Side-chain substitutions in a minibinder against a bacterial COQ10 START domain protein

The target was a bacterial coenzyme Q-binding protein COQ10 START domain-containing protein.

Target sequence: MANVTVYRTIHSPIEKVWESWDDFGGIYKFNPNLKHSRLIDGSQATGAGAKRQCDISDGKNWIREEVLEYVPHKSMKINIYEGTMPLKSAIATLRFRRVTANRTEVSMAMDFEPKMGLLGKLMLPMMKPKFRGMLNSLLEGNDAFVTQGQLANAV

Starting minibinder sequence: SDLEEFFKFFFDDDDDDDLKNFDFSELSEDELEEIEEAMAEILLIILENNLLKLSDEELEKAFKKYFRENLNIKEKHIDFFWKFFKKMIKAQ

In silico complex, binder last:
Amino acid sequence: MANVTVYRTIHSPIEKVWESWDDFGGIYKFNPNLKHSRLIDGSQATGAGAKRQCDISDGKNWIREEVLEYVPHKSMKINIYEGTMPLKSAIATLRFRRVTANRTEVSMAMDFEPKMGLLGKLMLPMMKPKFRGMLNSLLEGNDAFVTQGQLANAV
Amino acid sequence: SDLEEFFKFFFDDDDDDDLKNFDFSELSEDELEEIEEAMAEILLIILENNLLKLSDEELEKAFKKYFRENLNIKEKHIDFFWKFFKKMIKAQ
Repeated sequence: MANVTVYRTIHSPIEKVWESWDDFGGIYKFNPNLKHSRLIDGSQATGAGAKRQCDISDGKNWIREEVLEYVPHKSMKINIYEGTMPLKSAIATLRFRRVTANRTEVSMAMDFEPKMGLLGKLMLPMMKPKFRGMLNSLLEGNDAFVTQGQLANAV
Repeated sequence: SDLEEFFKFFFDDDDDDDLKNFDFSELSEDELEEIEEAMAEILLIILENNLLKLSDEELEKAFKKYFRENLNIKEKHIDFFWKFFKKMIKAQ
């Protein structure tokens, strides 16, 4: 099981930061790695059991995600259970910490196992930086969305 | 296949037309599995013996020799997987 974790401190109260992520089907609004996202399977809009599909900006790749654990203003654990990524398994864990009344630390950890057996394990040094870059871009987009109202995918 | 998913995620936005246009359906699942195993073995040998310092030409010759000797696939496919492999090792 491999791990990447990224952090960002956002100049916004934790409640506002949480609200942006709590709009589960709307992650495309601040995630520049996505072309679009939506709730699927008639799922509830938020909370444990919420499900979404995210279409990657390359127009070819997609993932499906389900909220497994949900602790308001503290954490979400999200299972990436289906998709076109070269992963046997992937769990994303968001954590939120109030630094001050107007500063929130968001961390996002991705725990994953690559496909392709030995070749996949040998390629981990390539895979980790790519995932770290995608997660950093996501947190940067979240920051701009929450603090400035900036949408990631102004097409 | 696992190889196709890996390629699509990491390399499909590459400017090389040969890489972009490769049709994975031309290979059976058994052939793709053999290719995966061959690339893993070659990569392991390279890493264990510190052979990344070899020139691209030397690595290409060794890669294609191994593929020709151990797999029964067309030369155009060997050429594609050399290009794929080269991109993987350059990303290391």

Every structure described here was computed, and every binding outcome was inferred from those structures without any measurement.

The first candidate changed binder leucine 44 to tyrosine and ranked worse than the starting design, which remained the incumbent, the best design so far. Leu44, in the binder's third helix, had packed against target Leu122. With tyrosine, the complex could not be modelled confidently. A larger, hydroxyl-bearing ring may have suited this aliphatic contact poorly.

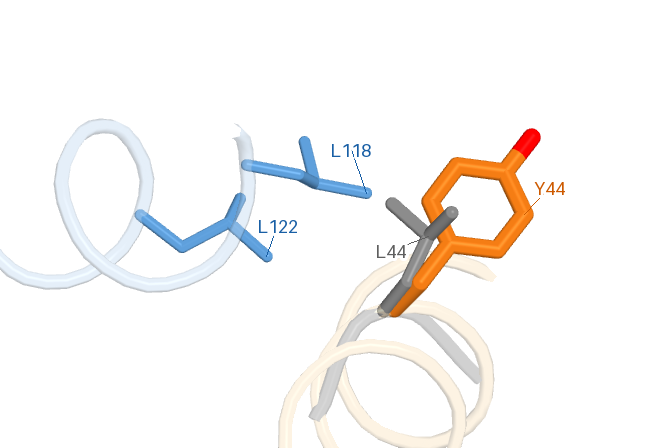
Leucine 44 to tyrosine, overlaid on the earlier design's pose, with the old side chain in gray, the new one in orange and target Leu118 and Leu122 in blue. Here and below, any dashes link polar atoms that lie close in one sampled model; only those that persist from model to model count as bonds in the text.

Substituting binder phenylalanine 10 to histidine gave a far poorer predicted binder. From the first helix, Phe10 had rested against target Pro86, Met126, Met127 and the side chain of Lys130, whereas the histidine candidate had no reliable placement on the target. Histidine is aromatic but smaller and more polar, and was probably a weak partner for so hydrophobic a surface.

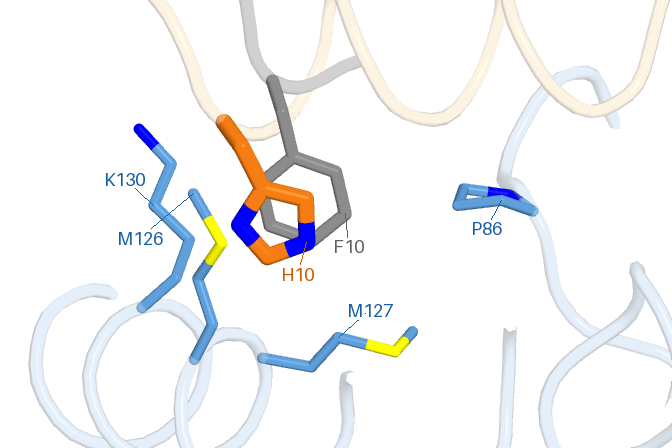
Phenylalanine 10 to histidine, with target Pro86, Met126, Met127 and Lys130.

With binder phenylalanine 6 changed to isoleucine, the next candidate was predicted to bind more weakly. Phe6, one helical turn from Phe10, had lain among target Pro86, Met116, Met123, Met126 and Met127. The new binding mode was uncertain. Isoleucine preserved hydrophobicity, which suggested that the ring's reach and flat face also mattered, as they often do beside methionine.

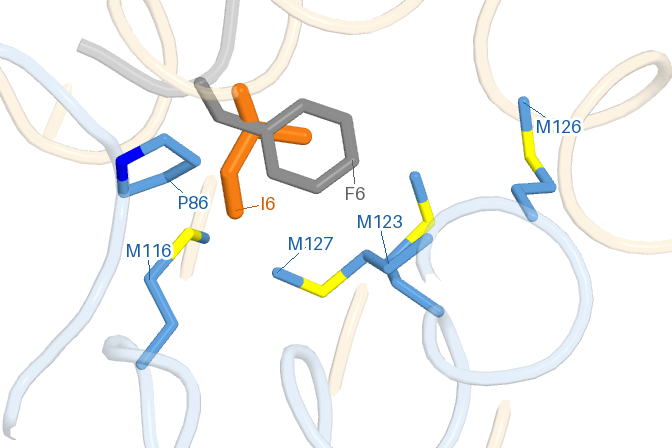
Phenylalanine 6 to isoleucine, with target Pro86, Met116, Met123, Met126 and Met127.

The substitution of binder glutamate 36 to tyrosine ranked far worse. Glu36, in the third helix, had packed against Met116 in a target loop. Although an aromatic ring can pair well with methionine, this candidate yielded no dependable model of the complex. The rigid ring may have been hard to accommodate where a flexible chain had fitted.

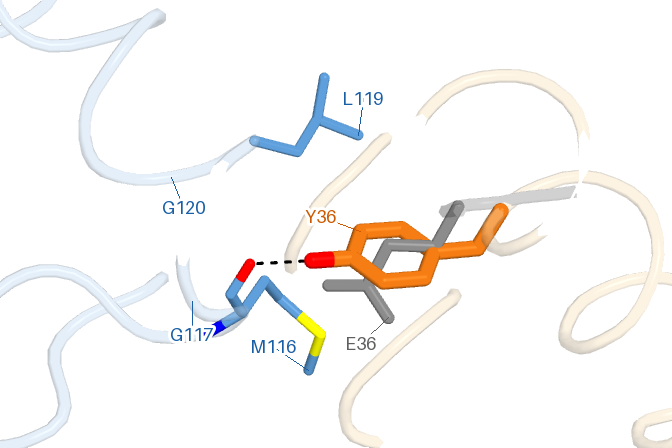
Glutamate 36 to tyrosine, with target Met116, Gly117, Leu119 and Gly120.

Changing binder glutamate 36 to lysine produced a far better predicted binder, which became the incumbent. Lys36 packed against target Met116 just as glutamate had, and elsewhere binder Phe9 gained a contact with target Asn61. These small differences did not explain so large a gain. Lysine retained a flexible chain while reversing the charge, which may have helped a strongly acidic binder.

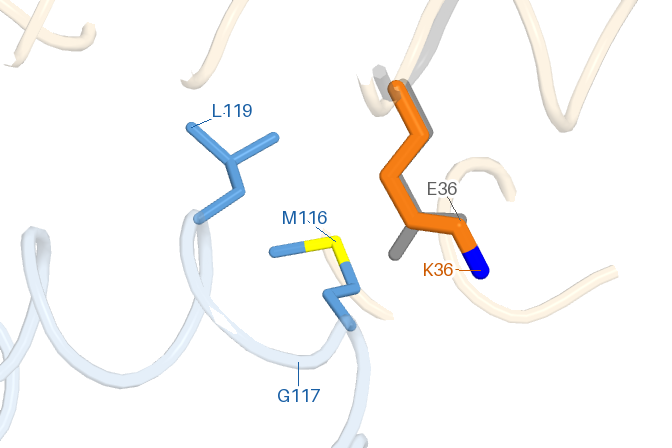
Glutamate 36 to lysine, with target Met116, Gly117 and Leu119.

A candidate that added binder glutamate 5 to alanine was predicted to bind far more weakly than the new incumbent. Glu5, in the first helix, had packed against target Pro86 and formed a salt bridge with target Lys115. Alanine lost the bridge and only grazed target Thr84 and Pro86. Target Asn61 also lost its hydrogen bond with the backbone of binder Lys8 and its contact with binder Phe9, suggesting that the charge pair had helped to seat the helix.

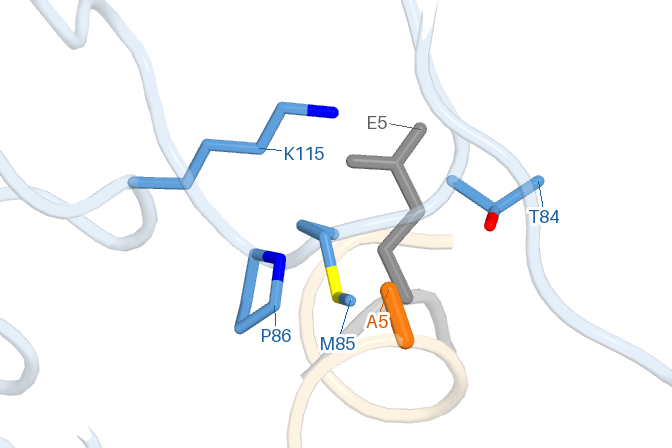
Glutamate 5 to alanine, with target Thr84, Met85, Pro86 and Lys115.

Binder aspartate 12 to proline ranked far better and was carried forward alongside Lys36. In the loop after the first helix, Asp12 had formed a salt bridge with target Lys60. Pro12 instead packed against target Asp58 and made a backbone hydrogen bond to Lys60. Proline may have stiffened the loop in a useful shape while removing a negative charge near Asp58, together outweighing the lost bridge.

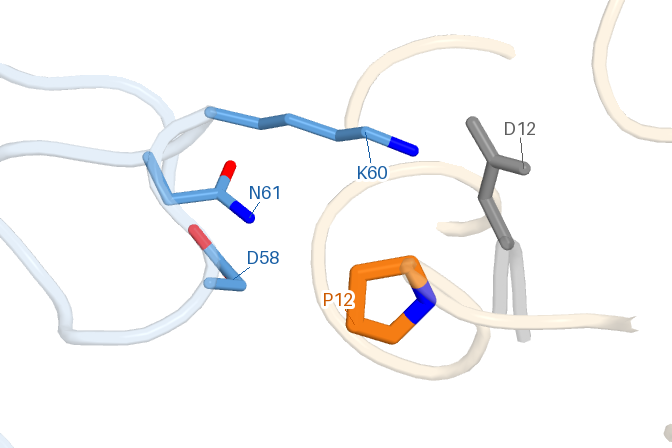
Aspartate 12 to proline, with target Asp58, Lys60 and Asn61.

Changing binder glutamate 5 to arginine made a far poorer predicted binder. Glutamate's contact with target Pro86 and salt bridge to target Lys115 gave way to a hydrogen bond with the backbone of target Gly83. Arg5 also placed a positive charge close to Lys115, and the new bond apparently could not compensate for turning attraction into repulsion.

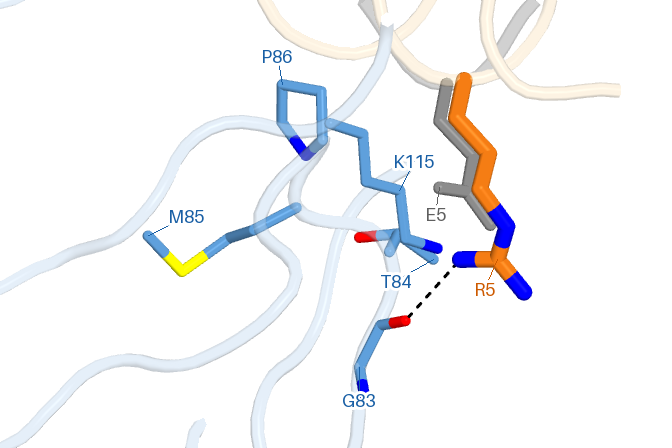
Glutamate 5 to arginine, with target Gly83, Thr84, Met85, Pro86 and Lys115.

The candidate carrying binder aspartate 2 to serine ranked far worse. In the incumbent, Asp2 at the start of the first helix had packed against target Lys115 and Met116 and hydrogen-bonded to the Met116 backbone. Serine kept only the Lys115 contact. Its shorter reach probably cost the hold on Met116, and a neutral side chain would also complement the lysine less well.

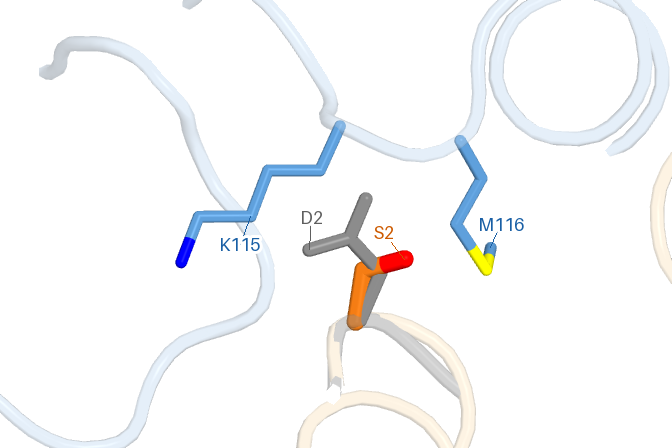
Aspartate 2 to serine, with target Lys115 and Met116.

When binder phenylalanine 9 was changed to tyrosine, the candidate was predicted to bind more weakly. Both rings, projecting from the first helix, packed against target Asn61, Met85, Pro86 and Phe131, so the contacts did not account for the decline. One possibility was that the added hydroxyl became partly buried without a hydrogen-bonding partner.

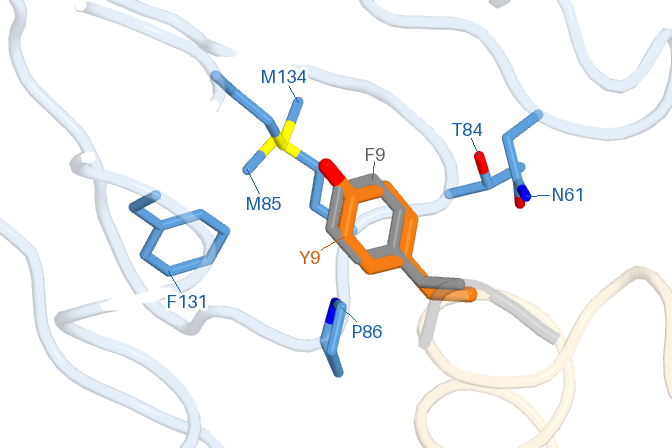
Phenylalanine 9 to tyrosine, with target Asn61, Thr84, Met85, Pro86, Phe131 and Met134.

Substituting binder glutamine 92 to leucine gave a better predicted binder, and this candidate replaced the incumbent. Gln92, the C-terminal residue, had hydrogen-bonded to the backbone of target Leu122. Leucine instead packed against Met123 and Pro125 on the target's helical surface, while binder Ala91 lost its contact with target Met126. Covering this nonpolar patch was plausibly worth more than a hydrogen bond from a mobile chain end.

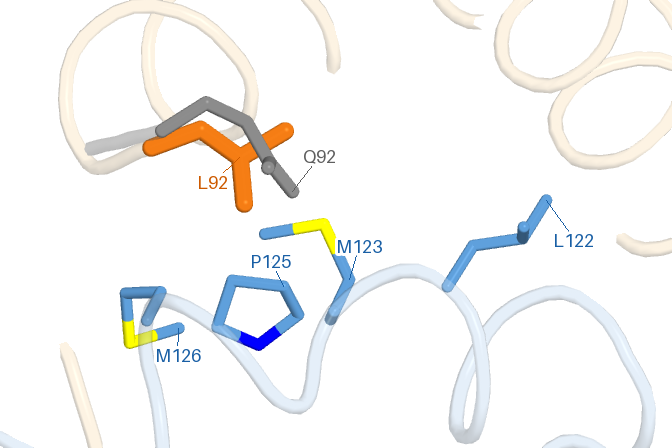
Glutamine 92 to leucine, with target Leu122, Met123, Pro125 and Met126.

Binder glutamate 5 to alanine was then tried in the incumbent bearing Pro12, Lys36 and Leu92, and it ranked worse. Alanine kept the contact with target Pro86 but again lost the salt bridge to target Lys115, while binder Asp2 regained a hydrogen bond to the backbone of target Met116. The penalty was smaller than before, perhaps because the surrounding interface held better, but the result again pointed to the value of the charge pair.

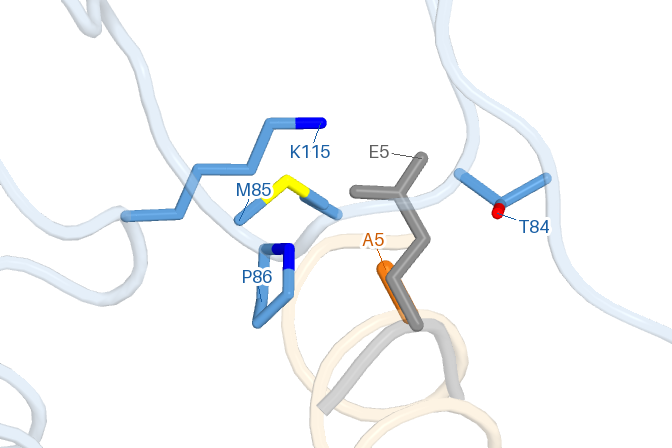
Glutamate 5 to alanine, with target Thr84, Met85, Pro86 and Lys115.

A candidate with binder phenylalanine 9 changed to tryptophan ranked about level with the incumbent and was not retained. Trp9 kept the contacts with target Asn61, Met85 and Pro86, gave up Phe131, and reached Ile56, Ile63 and Thr84. The exchange of partners appeared to be an even one. Since the larger ring was tolerated, bulk alone was unlikely to explain the earlier result with tyrosine.

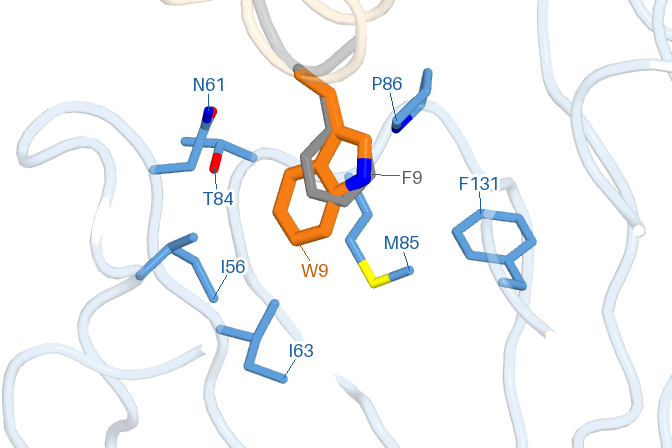
Phenylalanine 9 to tryptophan, with target Ile56, Asn61, Ile63, Thr84, Met85, Pro86 and Phe131.

Changing binder leucine 47 to isoleucine left predicted binding essentially unchanged, and the incumbent stood. Either side chain, in the third helix, only brushed target Leu122. Exchanging similar hydrophobic residues at the margin of the interface presumably offered little to gain or lose.

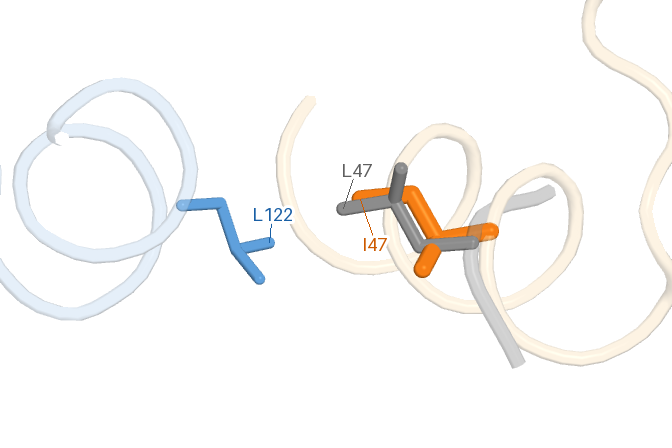
Leucine 47 to isoleucine, with target Leu122.

The substitution of binder alanine 40 to tryptophan gave a far poorer predicted binder. The methyl group of Ala40 had fitted against target Leu118 and Leu119, and with tryptophan the binder could no longer be positioned with confidence. The third helix probably approached the target too closely here to leave room for an indole ring.

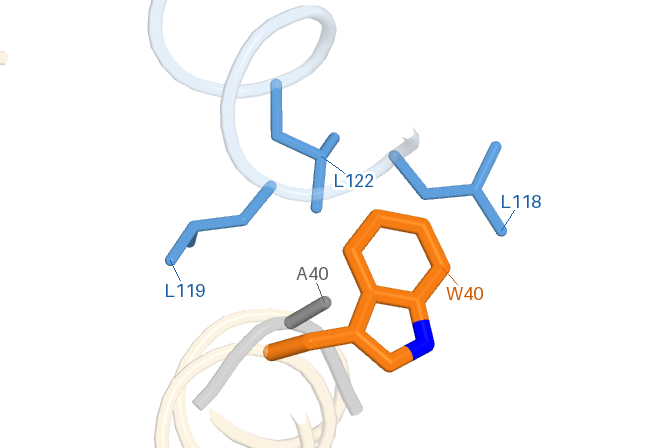
Alanine 40 to tryptophan, with target Leu118, Leu119 and Leu122.

The best design overall combined glutamate 36 to lysine, aspartate 12 to proline and glutamine 92 to leucine. It ranked far better than the starting design, and its interface was modelled with confidence.

Final minibinder sequence: SDLEEFFKFFFPDDDDDDLKNFDFSELSEDELEEIKEAMAEILLIILENNLLKLSDEELEKAFKKYFRENLNIKEKHIDFFWKFFKKMIKAL

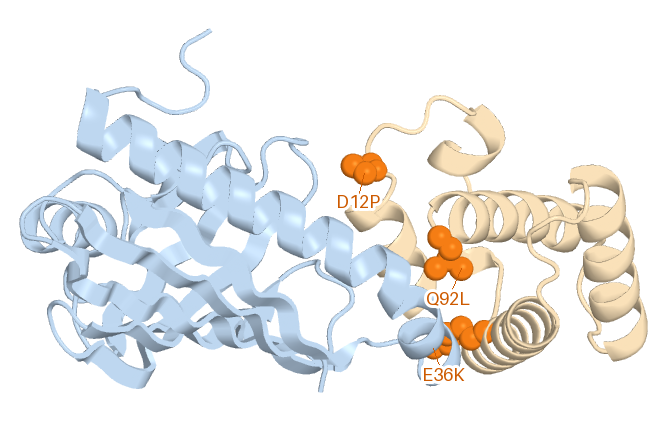
The final complex, with the target in pale blue, the binder in pale orange and the side chains that differ from the starting design as orange spheres.

Taken together, the predictions favored a binder that covered the target's methionine-rich surface with closely fitted hydrophobic side chains. Binder Phe6 and Phe10 lay against target Pro86, Met126 and Met127, while position 9 accepted phenylalanine or tryptophan beside target Met85. Along the third helix, a small residue at position 40 and leucine at 44 suited target Leu118, Leu119 and Leu122, and position 47 took leucine or isoleucine equally well. Binder Leu3, Met39, Leu43 and Met88 added packing but were never varied.

Around this core, the predictions favored acidic residues at binder positions 2 and 5 beside target Lys115, proline at 12 beside target Asp58 and Lys60, lysine at 36 against target Met116, and leucine at 92 against target Met123 and Pro125. They disfavored the bulky aromatics tried at binder positions 36, 40 and 44, the loss of the ring at 6, the more polar tyrosine at 9 and histidine at 10, and any removal or reversal of the negative charges facing target Lys115.